A tryptophan sat in a loop of the target, a YdhG-like domain-containing protein, at a site where strands and loops presented a mixture of aromatic, polar and charged side chains.

Target sequence: MTIAETIDDYIAKQNTWQSEQLAEFRKLVLSNDAVQEAWKWSVPVFLVEGKLVCAMSTFKDHIKFNFFQGASLHDQAGLFNSGLDSKQHRSINTSTGEVIDWPKLQQLVDEATTYAKGA

The starting minibinder, 86 residues long: GEEEEEEEIEIEGESVEEVLERLIDRLDRSNDPRAKRYLDIAYKALMRISAEIIAELMREIEKDGFPLPEELRRLLERVIEALRRQ

Co-folded model of the target and the binder:
């Protein structure tokens, strides 16, 4: 299977609410055509020029969006809610019924992508 | 399925996720070429929090004699125990 088909299958096997949000996050990250998706650590991972930007995974009752250089980002909207003591990583945990602010998440992903390219 | 309860577990004021990130930070700073392999397993554990993945990592580190701060090793052992109780 291709990487894209592997990620399609990963998304499709989740609970419906998780599948919908993962598909939207994937679309949001890939809206920058410099970003490439990959399959690593058994989850979808997103890269720019071979450098890690973010990843997405599911847990029993939530989704996690990991940002590998999250501690270096301004995160103007204050979206990070996990990993706050880490020197490098930050994450967003979101649960069923929570409404994701997609425009603000796009801003954070764009910041993360720019940071990873310049690093 | 115990991922949500696993993230609610705290060991000495740190979540499972925070303990794993400390391990990743330690491994990232190592010049030992074996650290790359441990990092791959540690990231897998971070993405899918699981006692069995963490225990596998700790077994590999011990088998190889890779030096790990005693405090971090102890925290990871307590993380494994807490995860298995759920």
């Amino acid at each position: 299977m291709t990487i894209a088909e592997t990620i399609d299958d990963y998304i499709a096997k989740q609970n419906t609410w998780q599948s919908e949000q993962l598909a939207e996050f994937r679309k949001l990250v890939l809206s920058n055509d410099a970003v490439q998706e990959a399959w690593k650590w058994s989850v979808p991972v997103f890269l720019v020029e071979g450098k890690l930007v973010c990843a997405m995974s599911t847990f029993k009752d939530h989704i996690k969006f990991n940002f590998f250089q999250g501690a270096s980002l301004h995160d103007q909207a204050g979206l990070f809610n996990s990993g706050l003591d880490s020197k490098q990583h930050r994450s967003i945990n979101t649960s069923t019924g929570e409404v994701i602010d997609w425009p603000k998440l796009q801003q954070l992903v764009d910041e993360a992508t720019t940071y990873a390219k310049g690093a | 399925g115990e991922e949500e309860e696993e993230e609610e577990i705290e060991i000495e004021g740190e979540s499972v996720e925070e303990v794993l990130e400390r391990l990743i930070d330690r491994l990232d700073r190592s010049n030992d070429p074996r650290a790359k392999r441990y990092l791959d397993i540690a990231y897998k554990a971070l993405m899918r929090i699981s006692a069995e993945i963490i225990a596998e990592l700790m077994r590999e580190i011990e088998k190889d004699g890779f030096p790990l701060p005693e405090e971090l090793r102890r925290l990871l052992e307590r993380v494994i125990e807490a995860l298995r109780r759920q």

All structures and outcomes here were computed, with each verdict coming from a modelled interface rather than an experiment.

Round 1 changed the binder's glutamate 3 to glycine, glutamate 5 to aspartate and methionine 47 to phenylalanine. It scored above the start and became the running best. Met47 had rested against the target's Val43, Asn66 and Phe68; Phe47 kept these partners and added Trp41, Ala55 and Ser57. Gly3 lost a contact with target Phe59, and position 5 had no lasting partner either way. The broad ring was the likeliest contributor, though it was not tested alone.

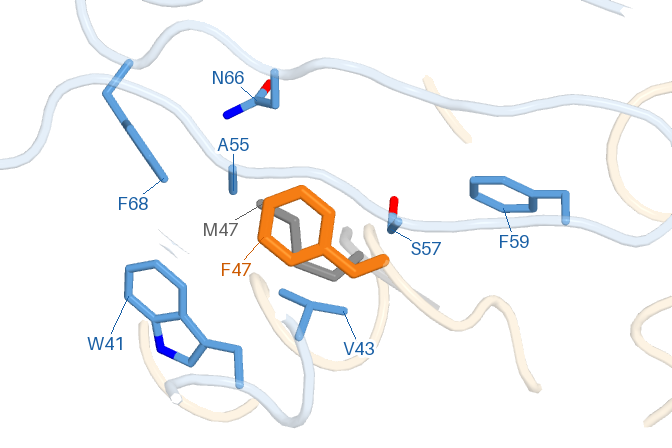
Methionine 47 to phenylalanine, old side chain gray and new orange, with target residues including Trp41, Val43 and Phe68 in blue. Throughout, dashed lines are the polar contacts of just the one model drawn; the description keeps to bonds found in a majority of the models.

Round 2 combined glutamate 17 to lysine, arginine 48 to glutamate and isoleucine 49 to tyrosine, and scored far below the running best. The binder could not be placed reliably. Glu17 had formed a salt bridge with target Lys64, so a lysine there plausibly turned attraction into repulsion. Disturbing Ile49, which had lain against target Phe59, may also have mattered.

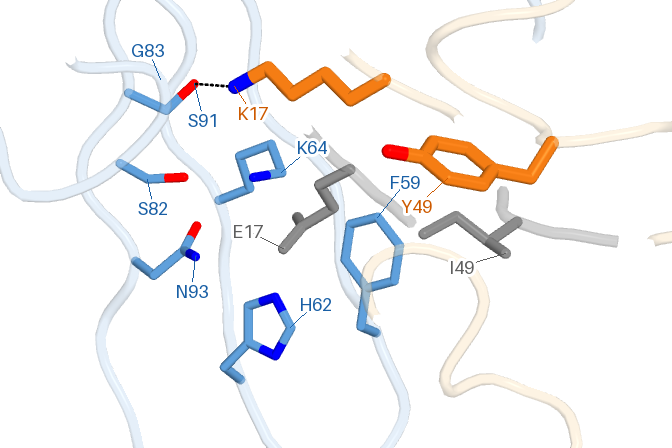
Glutamate 17 to lysine and isoleucine 49 to tyrosine, with target Phe59, Lys64 and Ser82.

In round 3, isoleucine 24 to serine, aspartate 28 to serine and phenylalanine 47 to alanine were predicted to destabilize the complex greatly. No convincing arrangement emerged. Alanine's methyl group probably could not cover the ring's patch, while the serines shortened side chains that had met target His89 and Gln88.

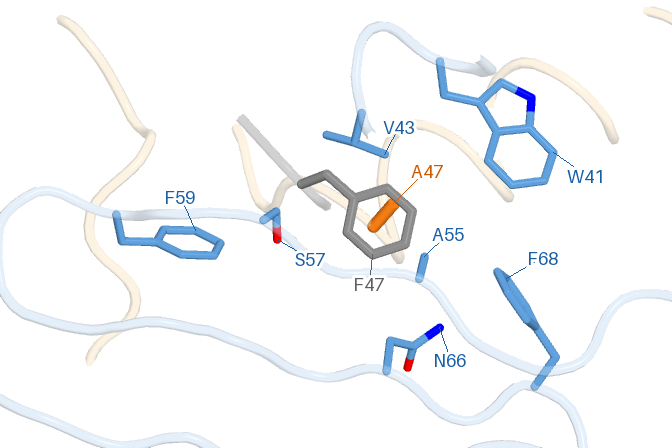
Phenylalanine 47 to alanine, with target Trp41, Val43 and Phe68.

Round 4 changed glutamate 4 to glycine, aspartate 28 to glutamine and aspartate 40 to phenylalanine, and scored below the running best. Gly4 grazed target Lys60, and Gln28 gained a hydrogen bond to target Gln88. Where Asp40 had hydrogen-bonded to target Trp41, Phe40 leaned on that residue and neighbouring Lys40, with a backbone hydrogen bond to the tryptophan. These added contacts did not explain the decline.

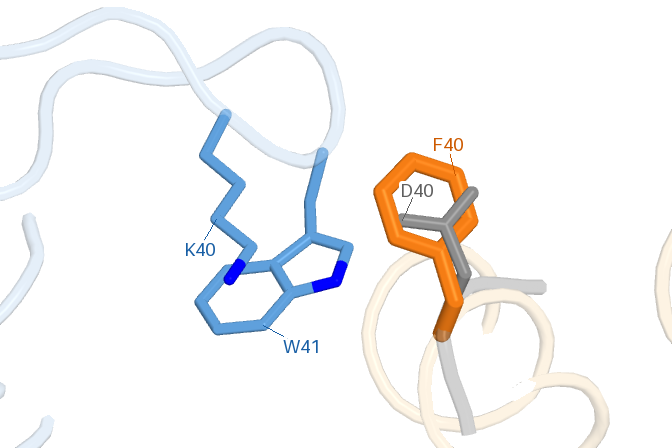
Aspartate 40 to phenylalanine, with target Lys40 and Trp41.

Glutamate 7 to valine, leucine 46 to isoleucine and phenylalanine 47 to histidine came in round 5, which scored far below the running best. His47 hydrogen-bonded to target Ser57 and still met Val43, but lost the target's Trp41, Ala55, Asn66 and Phe68. A smaller, more polar ring seemed poorly suited to this largely hydrophobic patch. Positions 7 and 46 had made only glancing contacts beforehand.

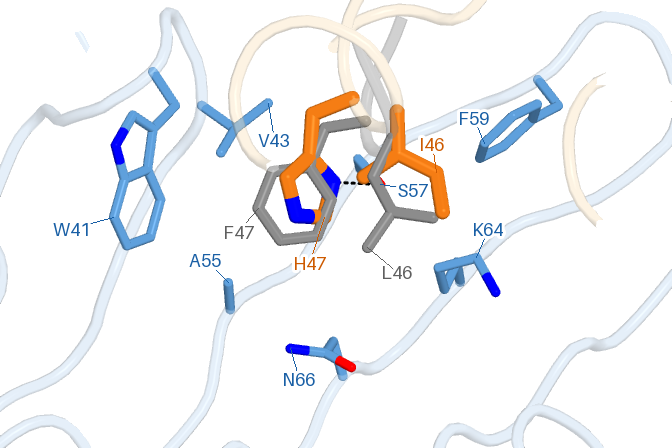
Phenylalanine 47 to histidine and leucine 46 to isoleucine, with target Val43, Ser57 and Phe59.

Round 6, with glutamate 21 to serine, isoleucine 24 to arginine and tyrosine 43 to histidine, was predicted to destabilize the complex. The binder shifted, and all three positions lost their target partners: Lys64 and His89 for Glu21, His89 for Ile24, and Trp41 and Phe68 for Tyr43. The loss of aromatic packing was one plausible cost.

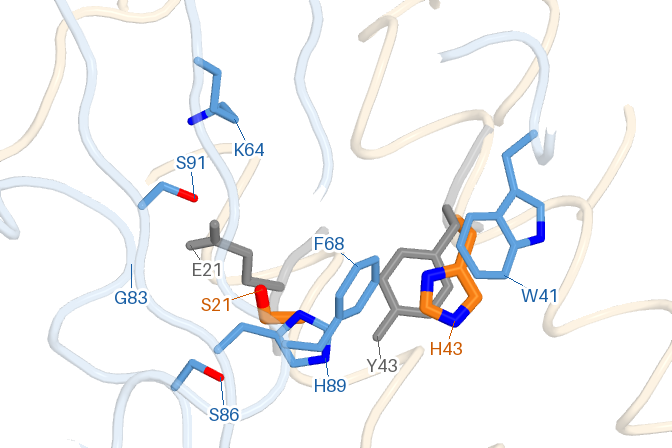
Tyrosine 43 to histidine and glutamate 21 to serine, with target Trp41, Lys64, Phe68 and His89.

Round 7 changed glutamate 4 to aspartate, leucine 46 to isoleucine and phenylalanine 47 to methionine. The predicted destabilization was large. Met47 retained most of the ring's partners, while Asp4 and Ile46 only brushed the target. A flexible chain may have filled the patch less well than a rigid ring, but the contacts hardly accounted for so steep a fall.

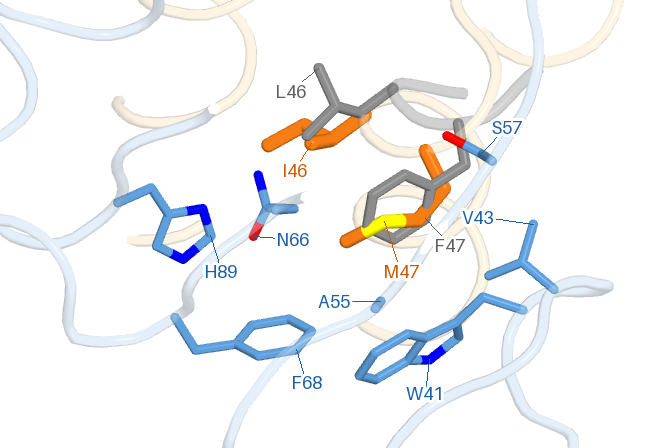
Phenylalanine 47 to methionine and leucine 46 to isoleucine, with target Trp41, Asn66 and Phe68.

Arginine 29 to lysine, alone in round 8, scored about level with the running best and was not kept. Both side chains lay against target Lys87, and the swap preserved the positive charge.

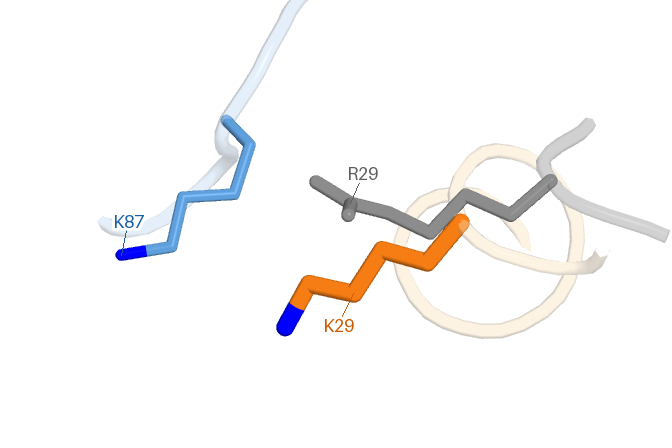
Arginine 29 to lysine, with target Lys87.

Round 9 changed glutamate 21 to leucine, which was predicted to stabilize the complex and was carried forward. Leu21 gave up a salt bridge to target Lys64, stayed against target His89 and added target Ser86. The binder also shifted, letting its Asp5 hydrogen-bond to the backbone of target Asp61. Nonpolar packing, the new placement or both apparently outweighed the lost charge pair.

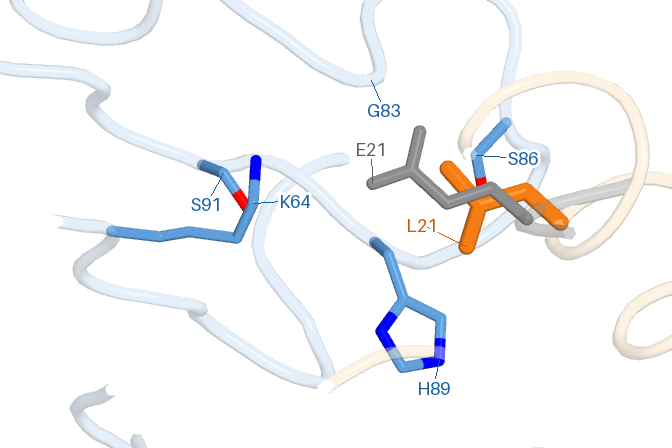
Glutamate 21 to leucine, with target Lys64, Ser86 and His89.

In round 10, glutamate 2 to glycine left the prediction essentially unchanged and was dropped. Glu2 had no lasting partner and Gly2 merely skimmed target Lys60, as befitted a peripheral loop position.

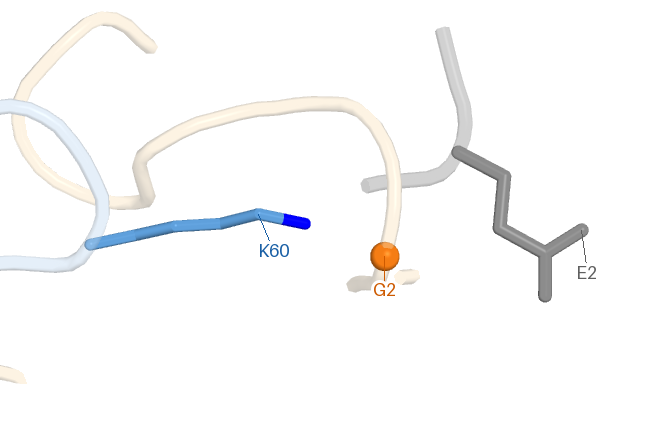
Glutamate 2 to glycine, with target Lys60 and the old binder overlaid on the new pose.

Leucine 46 to phenylalanine, in round 11, scored above the running best and was retained. Leu46 had only grazed target Phe59 and Asn66, whereas Phe46 settled against target Lys64 and Asn66. The larger side chain probably closed a gap; lysine, despite its charged tip, offers a hydrocarbon stalk on which a ring can rest.

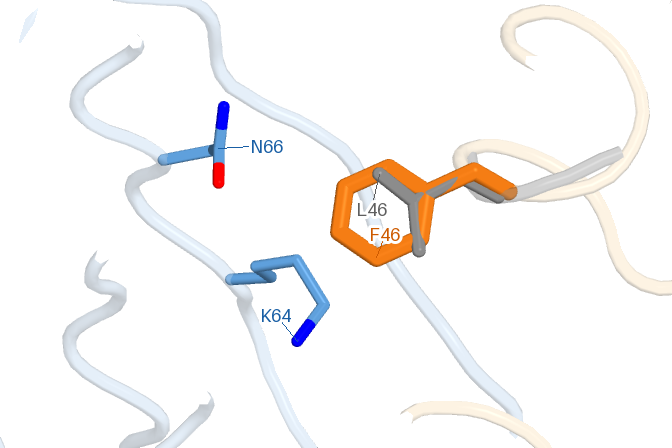
Leucine 46 to phenylalanine, with target Lys64 and Asn66.

Round 12 combined glutamate 4 to methionine, glutamate 18 to aspartate and arginine 29 to alanine. Together they were predicted to stabilize the complex, giving a new running best. Glu18 had sat near target Asp85 and Arg29 near target Lys87, and both like-charge pairings disappeared. The new residues made little or no contact, but binder Asp5 gained a hydrogen bond to the target's His62 backbone, and binder Asp25 one to target Ser86. Reduced repulsion may have allowed a closer fit, though no single change could be credited.

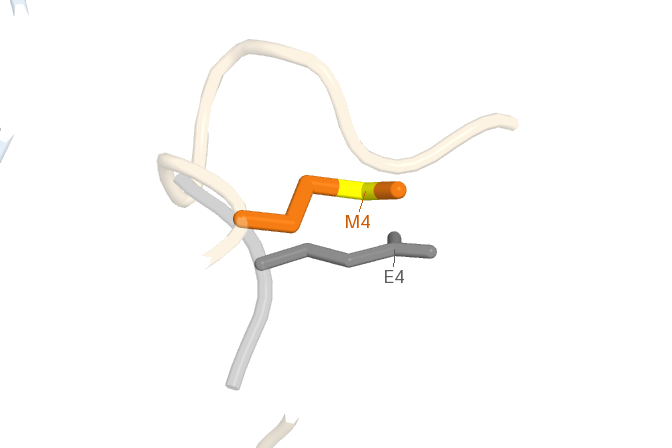
Glutamate 4 to methionine, with no target residue near enough to draw.

Round 13 changed glutamate 7 to aspartate and scored on a par with the running best, so Glu7 stayed. The shorter acid preserved the hydrogen bond to target His62 and the salt bridge to target Lys64, suggesting that either length could deliver the carboxylate.

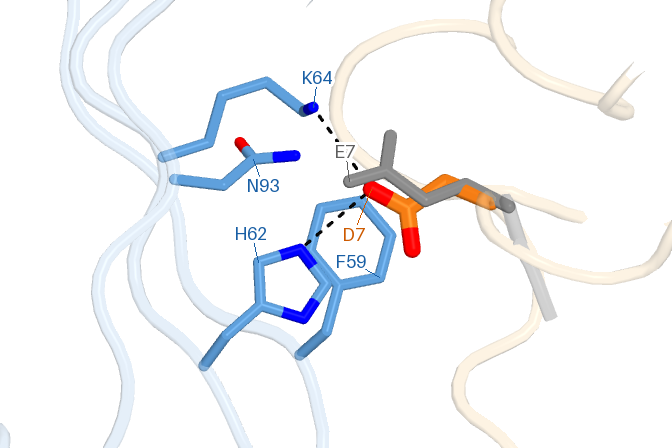
Glutamate 7 to aspartate, with target Phe59, His62 and Lys64.

With aspartate 5 to lysine, glutamate 7 to threonine and aspartate 25 to asparagine, round 14 scored far below the running best. Asp5 had hydrogen-bonded to the target backbone from Lys60 to His62; Lys5 lost those bonds, though it reached target Ser95. Thr7 lost the hydrogen bond to target His62 and the salt bridge to Lys64, and Asn25 lost the bonds to target Ser86 and Lys87. Carboxylates are strong hydrogen-bond acceptors, and removing all three probably loosened several anchors at once.

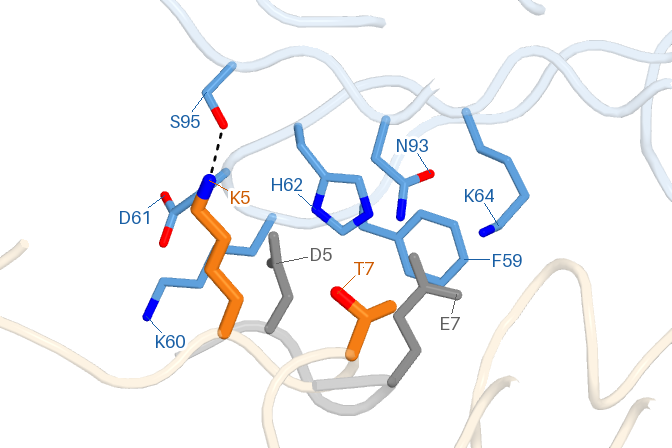
Aspartate 5 to lysine and glutamate 7 to threonine, with target Asp61, His62, Lys64 and Ser95.

Round 15 changed aspartate 5 to glutamate, isoleucine 24 to leucine and arginine 78 to lysine, and was predicted to destabilize the complex. Glu5 kept the charge but lost all of Asp5's steady contacts, hinting that length mattered here. Leu24 traded a light touch on target His89 for contact with target Trp41, and position 78 remained unengaged.

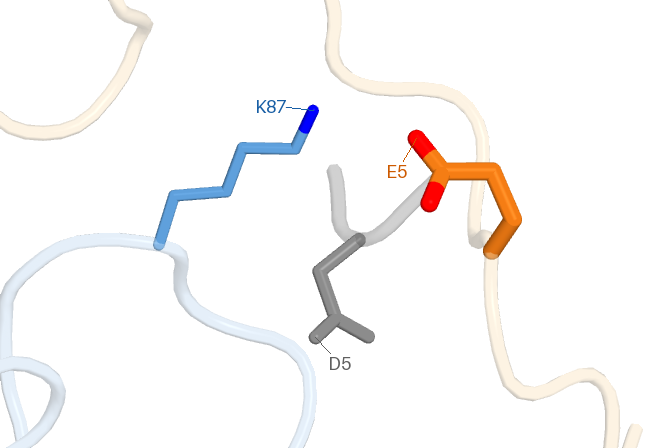
Aspartate 5 to glutamate, with target Lys87 and the old binder overlaid on the new pose.

In round 16, aspartate 5 to lysine, aspartate 18 to glutamate and phenylalanine 47 to glutamate scored far below the running best. The binder's placement was too uncertain to read contacts from. Putting a charge on the hydrophobic patch and removing Asp5's hydrogen bonds were both plausible causes.

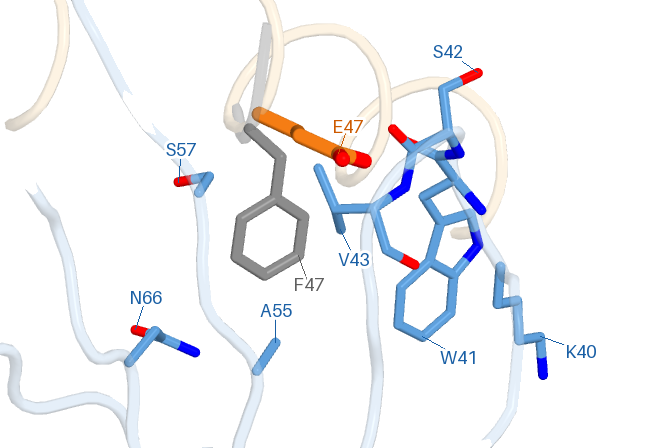
Phenylalanine 47 to glutamate, overlaid on the earlier design's pose, with target Trp41, Val43 and Ala55.

The best design overall came from round 12 and included the changes kept in rounds 1, 9 and 11. It scored far above the start, with a confidently predicted interface.

Its sequence: GEGMDEEEIEIEGESVEDVLLRLIDRLDASNDPRAKRYLDIAYKAFFRISAEIIAELMREIEKDGFPLPEELRRLLERVIEALRRQ

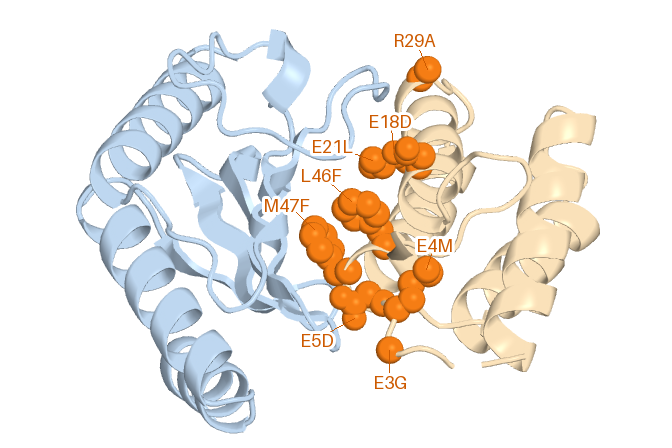
The whole final complex, target pale blue and binder pale orange, with side chains that differ from the start as orange spheres.

The predictions favored an aromatic centre on the binder's second helix: Phe47 on the target's Trp41, Val43, Ala55 and Phe68, Tyr43 against its Trp41, Phe68 and His89, and Phe46 against its Lys64 and Asn66. On the first helix, they preferred leucine to glutamate at position 21. Around these, the best design held acidic side chains: a short Asp5 for the target's backbone at Lys60 to His62, either acid at position 7 plus Glu17 for target Lys64, Asp25 for target Ser86, and Asp40 for target Trp41. Though the evidence came mostly from combined changes, the predictions argued against small, polar or flexible replacements for Phe47, against removing those acids, and against like charges beside target Asp85 and Lys87.